The target is an ASCH domain-containing protein from Nitrososphaerota, possibly a single domain of it: MLKCLSLRQPYAELVVDGRKIIETRRWNTNFRGKFLIHASKAIDKQSATLLNIDCSKLTKGAVMGLAFLYDVKKYTSKEDFLADKDKHFSINFSAPKYGFLLKGAKKLNKPIPMLGQLGFFDVYHPTFIYC

The starting binder is an antibody Fv, with VH and VL each numbered sequentially: VH: EVQLVQSGPELKKPGASVKVSCKASGYTIADYGTNWVRQAPGQGLEWMGWIDIQIDELTYADDFKGRFVFSLDTSVSTAYLQISSLKAEDTAVYYCERIYGIPNWGQGTLVTVSS VL: DIQVTQSPSSLSASVGDRVTITCITSTDIKKQLNWYQQKPGKVPKLLISGASKLQPGVPSRFSGSGSGTDFTLTISSLQPEDVATYYCLQGFSSPLTFGQGTKVEIK

Predicted starting complex, target first:
Amino acid sequence: MLKCLSLRQPYAELVVDGRKIIETRRWNTNFRGKFLIHASKAIDKQSATLLNIDCSKLTKGAVMGLAFLYDVKKYTSKEDFLADKDKHFSINFSAPKYGFLLKGAKKLNKPIPMLGQLGFFDVYHPTFIYC
Amino acid sequence: EVQLVQSGPELKKPGASVKVSCKASGYTIADYGTNWVRQAPGQGLEWMGWIDIQIDELTYADDFKGRFVFSLDTSVSTAYLQISSLKAEDTAVYYCERIYGIPNWGQGTLVTVSS
Amino acid sequence: DIQVTQSPSSLSASVGDRVTITCITSTDIKKQLNWYQQKPGKVPKLLISGASKLQPGVPSRFSGSGSGTDFTLTISSLQPEDVATYYCLQGFSSPLTFGQGTKVEIK
Repeated sequence: MLKCLSLRQPYAELVVDGRKIIETRRWNTNFRGKFLIHASKAIDKQSATLLNIDCSKLTKGAVMGLAFLYDVKKYTSKEDFLADKDKHFSINFSAPKYGFLLKGAKKLNKPIPMLGQLGFFDVYHPTFIYC
Repeated sequence: EVQLVQSGPELKKPGASVKVSCKASGYTIADYGTNWVRQAPGQGLEWMGWIDIQIDELTYADDFKGRFVFSLDTSVSTAYLQISSLKAEDTAVYYCERIYGIPNWGQGTLVTVSS
Repeated sequence: DIQVTQSPSSLSASVGDRVTITCITSTDIKKQLNWYQQKPGKVPKLLISGASKLQPGVPSRFSGSGSGTDFTLTISSLQPEDVATYYCLQGFSSPLTFGQGTKVEIK
């Protein structure tokens, strides 16, 4: 059984490439360990444009990689948040309060089609998720 | 075109080992998950576990922890089930199954353990 | 472990009869239930995934329904080629668990 987290593109691609090493959320978690990176069907078009990333080539609606969550950082100020901009790739400051610190990123050769869910969700057996 | 061909029947004595092969064609075995399922003679289906090296997944059901080992050899497009210290209760047909996409089953491998 | 209780264990029916097979799970599994058919001497075949999704090439007389804990496989008009043992499989939680099977025979 693996935990899975859904991200919009291009952020899912940045994580599995090892470029985005902080995932930002407005919620905290006690979870630590290996988890699947799911690329949602939704694209953050503004972020893609500002980051000069062509999302037409990117995986959508599928598990595309793995990462390891080793710690959670709470951002208490805009200055602390922006100091990590090169790690989380957030283009616009909004009140995200937590950074999920990631390592061990790995991109799959064959994405596993799957619907996303909110938060960390469980993936037990792929046959039920795809078919 | 997708095909899983398993090794032939095995007749073994208690305490021996066996290695069942499951050769895949029509797809890249490393990009898919592989289930293992057991069926003792005249009995129902029993899920043994699965392997997917793409996501670093290797799971055994509780009854299959220890003596049962799943592995892949991507160079020959083959999944393996190895059973050590064979017992009479291991007598069964063993199936491999590709996961993701259209399901495909191997033809099964009968392992008979008798003295 | 999630227990799966399949009933009946066997049944005998005439060609053309409606046949109903039931699986009940010990906990809510959403729609994470598959149905398999195993004809005598053959490998298992997936009929229905996700409680109700009919697989390609499976005759339309087969249908599945249910969610949560109660699931049903229905054969609307039993045919001679449907003689088989039917299994459900829950995929919500590891370990995956099969029902004990339902042997279907023709009178």

The site has two parts. On one side, VH CDR-H2 lies against the target's strand residues Lys34, Leu36 and Leu108 and the neighboring Lys106, Asn109 and Lys110. On the other, both chains surround the target's Tyr124 and His125 and the helix bearing Pro126 and Phe128.

All structures and outcomes here are computed, and none has been checked by experiment. Each variant is compared with the incumbent, the best design so far, which is initially the starting Fv.

## VL position 94

Would I regret ordering p.Ser94Phe? Not really: predicted binding is unchanged. In CDR-L3, serine only grazes the target's Tyr124, whereas phenylalanine rests against it, and VH Asn35 adds contact with target His125. The aromatic pairing brings no evident benefit, so serine stays.

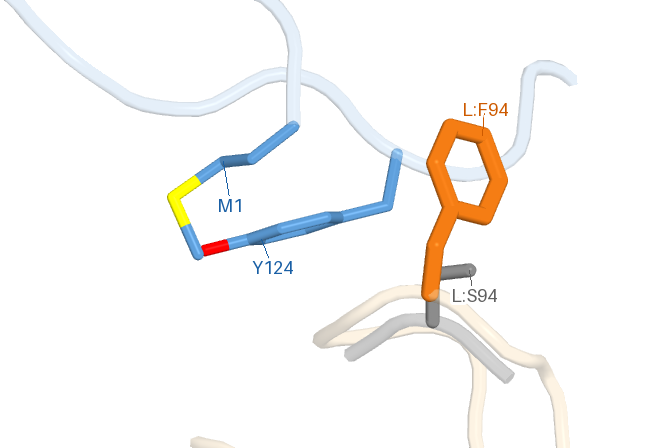
VL p.Ser94Phe beside target Met1 and Tyr124, with the old side chain gray, the new one orange and target residues blue. Dashes in these pictures mark polar contacts in a single prediction; the text counts only contacts that most of the models share.

## VH position 55

Is the p.Ile55Leu variant predicted to bind more strongly? Yes, and it becomes the incumbent. In CDR-H2, isoleucine touches the target's Leu36 and Leu108. Leucine keeps Leu108, trades Leu36 for Ile112 and forms a backbone hydrogen bond to target Lys34.

VH Glu57 also gains a salt bridge to Lys34, and VL Gln32 and Phe92 meet target Tyr124. VH Gln54 loses its packing against target Lys110, and VL Lys53 its hydrogen bond to target Cys131. Moving the side-chain branch away from the backbone may let the loop settle better against the strands.

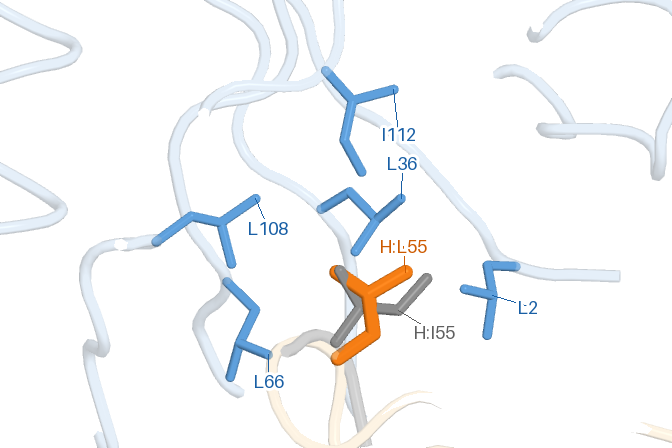
VH p.Ile55Leu among target Leu2, Leu36, Leu66, Leu108 and Ile112.

## VL position 96

Would p.Leu96Asn be worth keeping? Not especially: modelled binding barely changes, so leucine stays. Both CDR-L3 side chains lie against target His125, and asparagine adds a hydrogen bond to it. VH Tyr32 gains a hydrogen bond to target Lys110, but VH Trp50 loses contact with His125 and VL Gln32 with target Tyr124. These changes may cancel out.

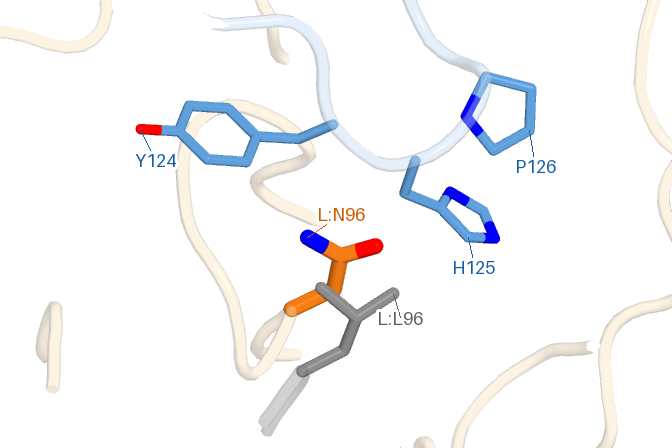
VL p.Leu96Asn near target Tyr124, His125 and Pro126.

## VH position 102

After p.Ile102Leu, does the Fv bind more or less avidly? Apparently neither, by prediction. Neither isomer at this CDR-H3 position holds a steady contact with the target, which probably explains the indifference. The incumbent stands.

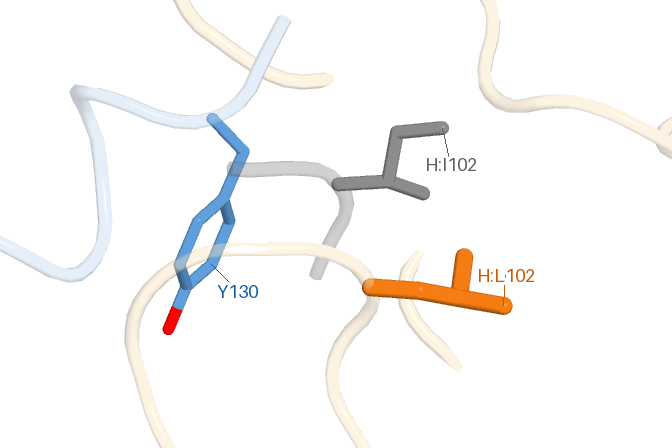
VH p.Ile102Leu with target Tyr130.

## VL position 92

Hypothetically, would p.Phe92Tyr make binding worse or better? Neither, the prediction suggests. Phenylalanine in CDR-L3 sits against target Tyr124, while tyrosine hardly reaches it, and VH Trp47 picks up target His125. The added hydroxyl finds no hydrogen-bond partner on the target, and phenylalanine is retained.

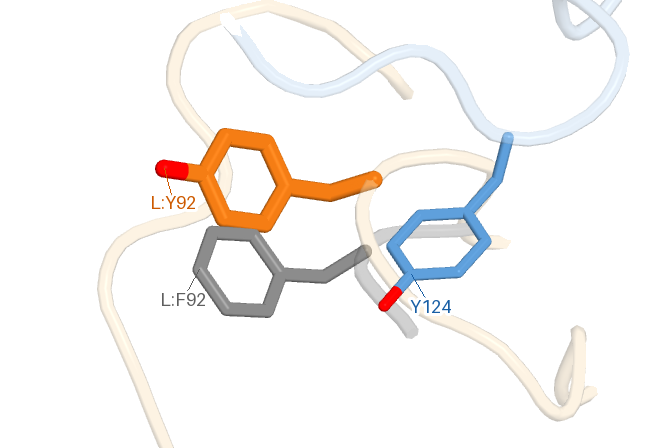
VL p.Phe92Tyr beside target Tyr124.

## VH position 32

Is p.Tyr32Asn an order I'd regret? Probably: predicted binding gets worse, so tyrosine stays. In CDR-H1, tyrosine leans on target Lys110, whereas the shorter asparagine makes no lasting contact. The salt bridge from VH Glu57 to target Lys34 also disappears, as do the contacts of VL Gln32 and Phe92 with target Tyr124.

New contacts from VH Leu55 to target Leu2 and from VL Ser93 to Tyr124 evidently do not compensate. The ring may cover the lysine's hydrocarbon stem and help steady the whole pose.

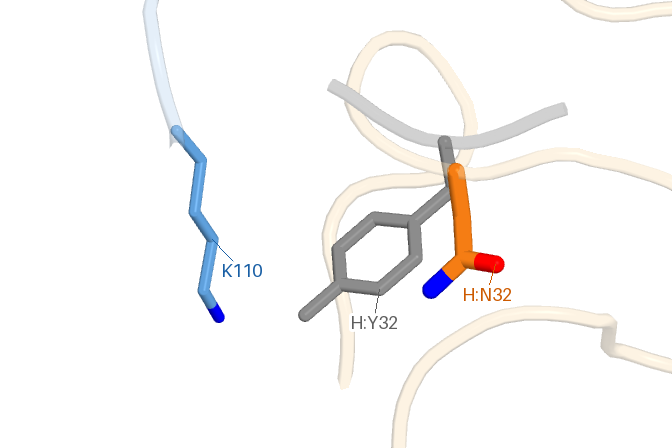
VH p.Tyr32Asn beside target Lys110.

## VL position 34

Is the p.Asn34Thr variant expected to bind more strongly? No, it appears comparable and is set aside. Both CDR-L1 residues merely brush target Thr127. Elsewhere, VH Trp50 loses target His125, and VH Ile53 and Gln54 lose hydrogen bonds to target Lys106 and Lys110, respectively. The contacts do not explain why these losses cost nothing evident.

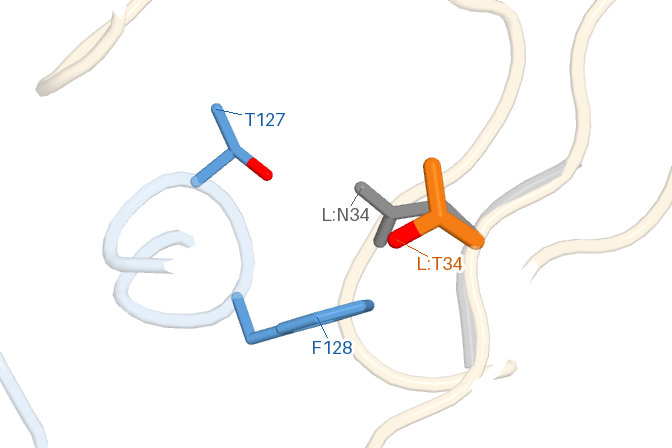
VL p.Asn34Thr near target Thr127 and Phe128, with the old binder laid onto the new pose.

## VL position 33

If p.Leu33Ser were adopted, would it earn its place? Not especially: computed binding is about the same, and leucine remains. Neither residue at this CDR-L1 position engages the target steadily, so any effects are presumably indirect. Among the shifts, VH Asp31 gains a hydrogen bond to target Asn109, VH Asp56 loses its salt bridge to target Lys106, and VL Gln32 moves from target Tyr124 to Thr127.

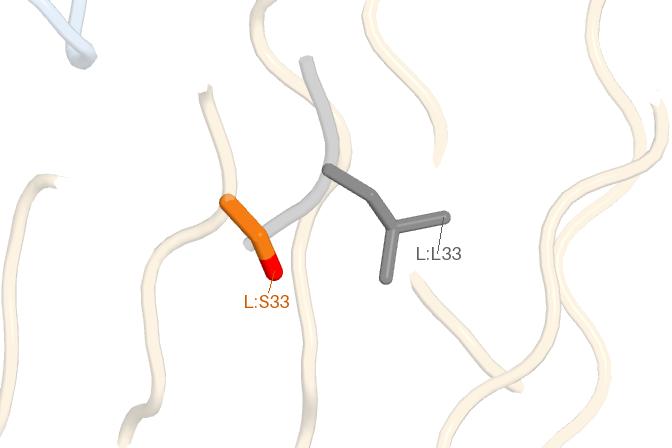
VL p.Leu33Ser, with no target residue close enough to be drawn.

## VL position 49

Does p.Ser49Ile leave the Fv binding more or less avidly? Predicted binding looks unchanged. This framework serine has no steady partner on the target, while isoleucine reaches the target's Phe128 and Tyr130. A hydrophobic side chain suits those rings, yet the extra contact does not displace the incumbent.

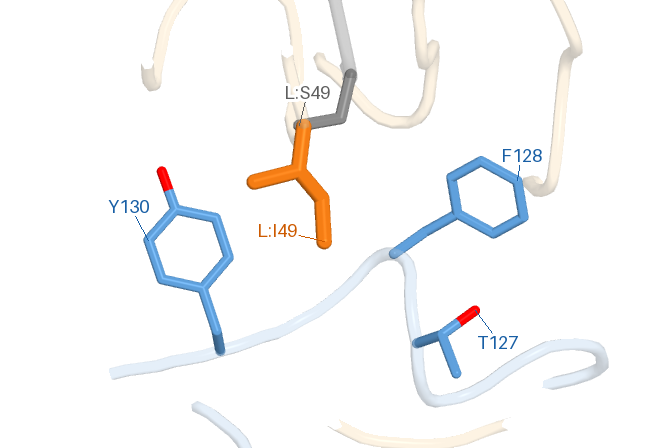
VL p.Ser49Ile near target Thr127, Phe128 and Tyr130.

## VL position 34 again

Would p.Asn34Arg make this a worse binder or a better one? Neither, as modelled. Where asparagine skims target Thr127, the longer arginine hydrogen-bonds to its backbone and lies against both it and target Phe128. The cost of confining a flexible, charged side chain may offset those gains. With threonine also neutral, the position seems tolerant, and asparagine stays.

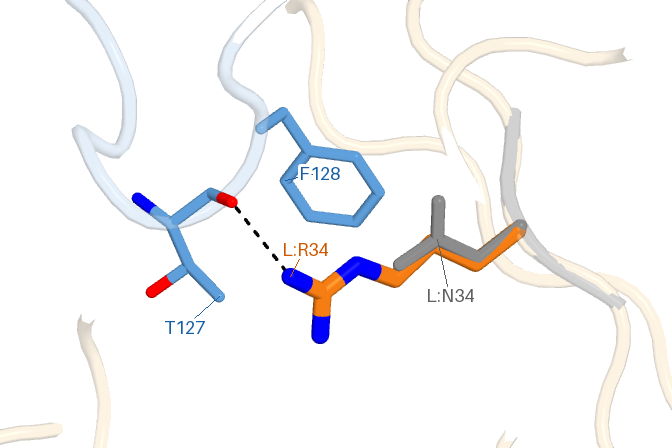
VL p.Asn34Arg near target Thr127 and Phe128, with the old binder laid onto the new pose.

## VH position 54

Would I regret ordering p.Gln54Val? Very probably: predicted binding is far worse, and glutamine is kept. In CDR-H2, glutamine lies along target Leu108, bonds through its backbone to target Lys106, and hydrogen-bonds to the backbone of target Asn109 and Lys110.

With valine, the complex cannot be placed with confidence, so there are no new contacts to compare. Valine lacks both the reach and the amide of glutamine, which suggests that those bonds to the target's backbone anchor the loop.

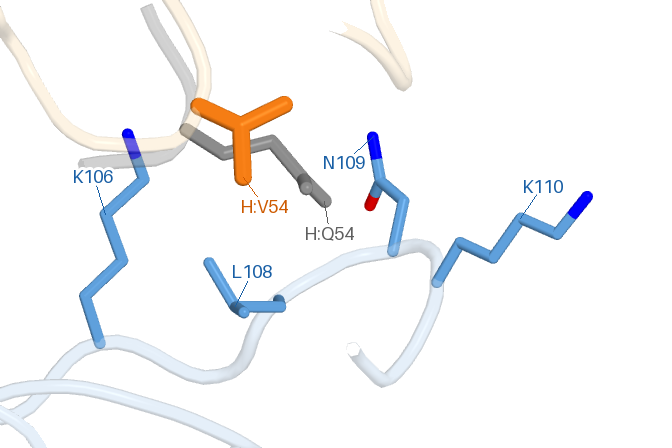
VH p.Gln54Val with target Lys106, Leu108, Asn109 and Lys110.

## VH position 102 again

Is the p.Ile102Trp variant predicted to bind more tightly? No, it looks comparable. Even tryptophan finds no stable contact with the target from here, just as isoleucine and leucine find none. Bulk at this position seems to matter little, and isoleucine remains.

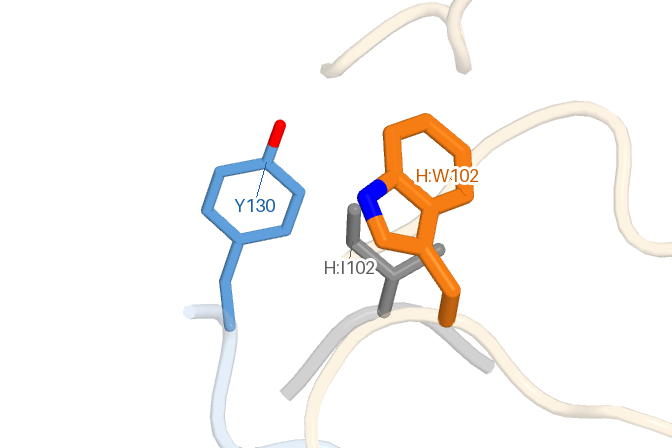
VH p.Ile102Trp with target Tyr130.

## VL position 32

Would p.Gln32Val be worth keeping? Yes: predicted binding improves, and this variant becomes the incumbent. In the previous incumbent, this CDR-L1 glutamine touches target Tyr124, whereas valine touches both Tyr124 and Phe128. A compact nonpolar side chain plausibly fits these rings better than a flexible amide.

VL Leu89 also gains Phe128, VL Phe92 reaches target Met1, and VH Trp50 hydrogen-bonds to target His125. VH Glu57 loses contact with target Leu2.

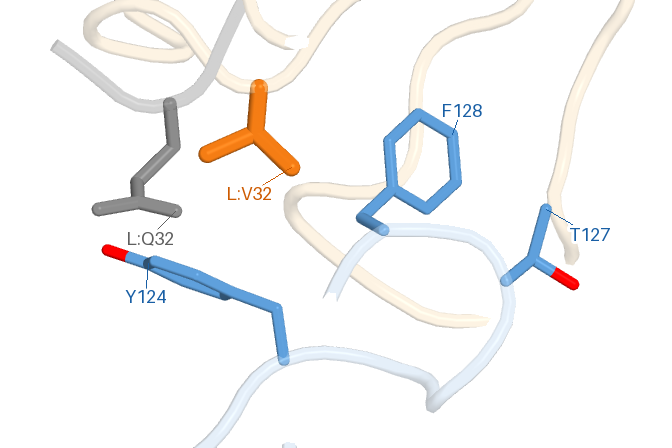
VL p.Gln32Val near target Tyr124, Thr127 and Phe128.

## VH position 101

After p.Gly101Lys, does the Fv bind more or less avidly? More avidly, by prediction, so lysine is carried forward. Glycine in CDR-H3 scarcely meets target Tyr130, while lysine lies against it. The neighboring VH Tyr100 gives up the target's Ile112 and Pro126. Lysine's long stem may cover the Tyr130 ring, although reshaping of the loop could also contribute.

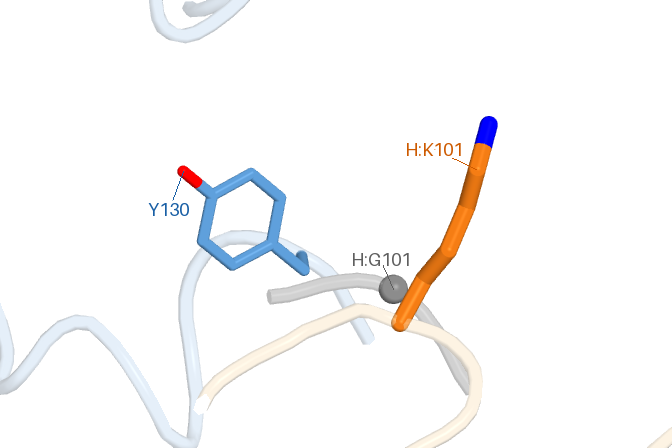
VH p.Gly101Lys beside target Tyr130.

## What the target favors

The best design combines VH p.Ile55Leu, VH p.Gly101Lys and VL p.Gln32Val. It has a confidently modelled interface and is predicted to bind far better than the starting Fv.

Its sequence is: VH: EVQLVQSGPELKKPGASVKVSCKASGYTIADYGTNWVRQAPGQGLEWMGWIDIQLDELTYADDFKGRFVFSLDTSVSTAYLQISSLKAEDTAVYYCERIYKIPNWGQGTLVTVSS VL: DIQVTQSPSSLSASVGDRVTITCITSTDIKKVLNWYQQKPGKVPKLLISGASKLQPGVPSRFSGSGSGTDFTLTISSLQPEDVATYYCLQGFSSPLTFGQGTKVEIK

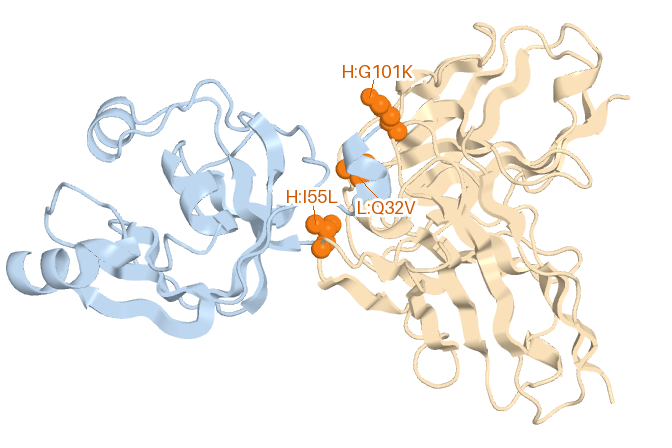
The final complex, with the target pale blue, the binder pale orange and the side chains that differ from the start as orange spheres.

Along the target's strands, the predictions favor a CDR-H2 that combines hydrogen bonding with a close hydrophobic fit. VH 54 is well served by glutamine, long and polar enough to reach the target's backbone at Asn109, and VH 55 by leucine against target Leu108. VH Asp56 and Glu57 pair with the target's Lys106 and Lys34, although neither is tested by substitution. At VH 32, tyrosine is preferred to asparagine, even though it is not among the steady contacts of the final model.

Around the target's helix, the predictions favor a small nonpolar residue at VL 32, touching target Tyr124 and Phe128, and lysine over glycine at VH 101, against target Tyr130. VH Trp50 and Ile99 and VL Leu89 and Leu96 supply much of the remaining cover for the target's His125, Pro126 and Phe128.

The substitutions to avoid are those that strip the amide and reach from VH 54 or the ring from VH 32. Extra contact alone is not enough either: added packing from VL 34, 49 or 94, or a new hydrogen bond from VL 96, leaves predicted binding about where it was.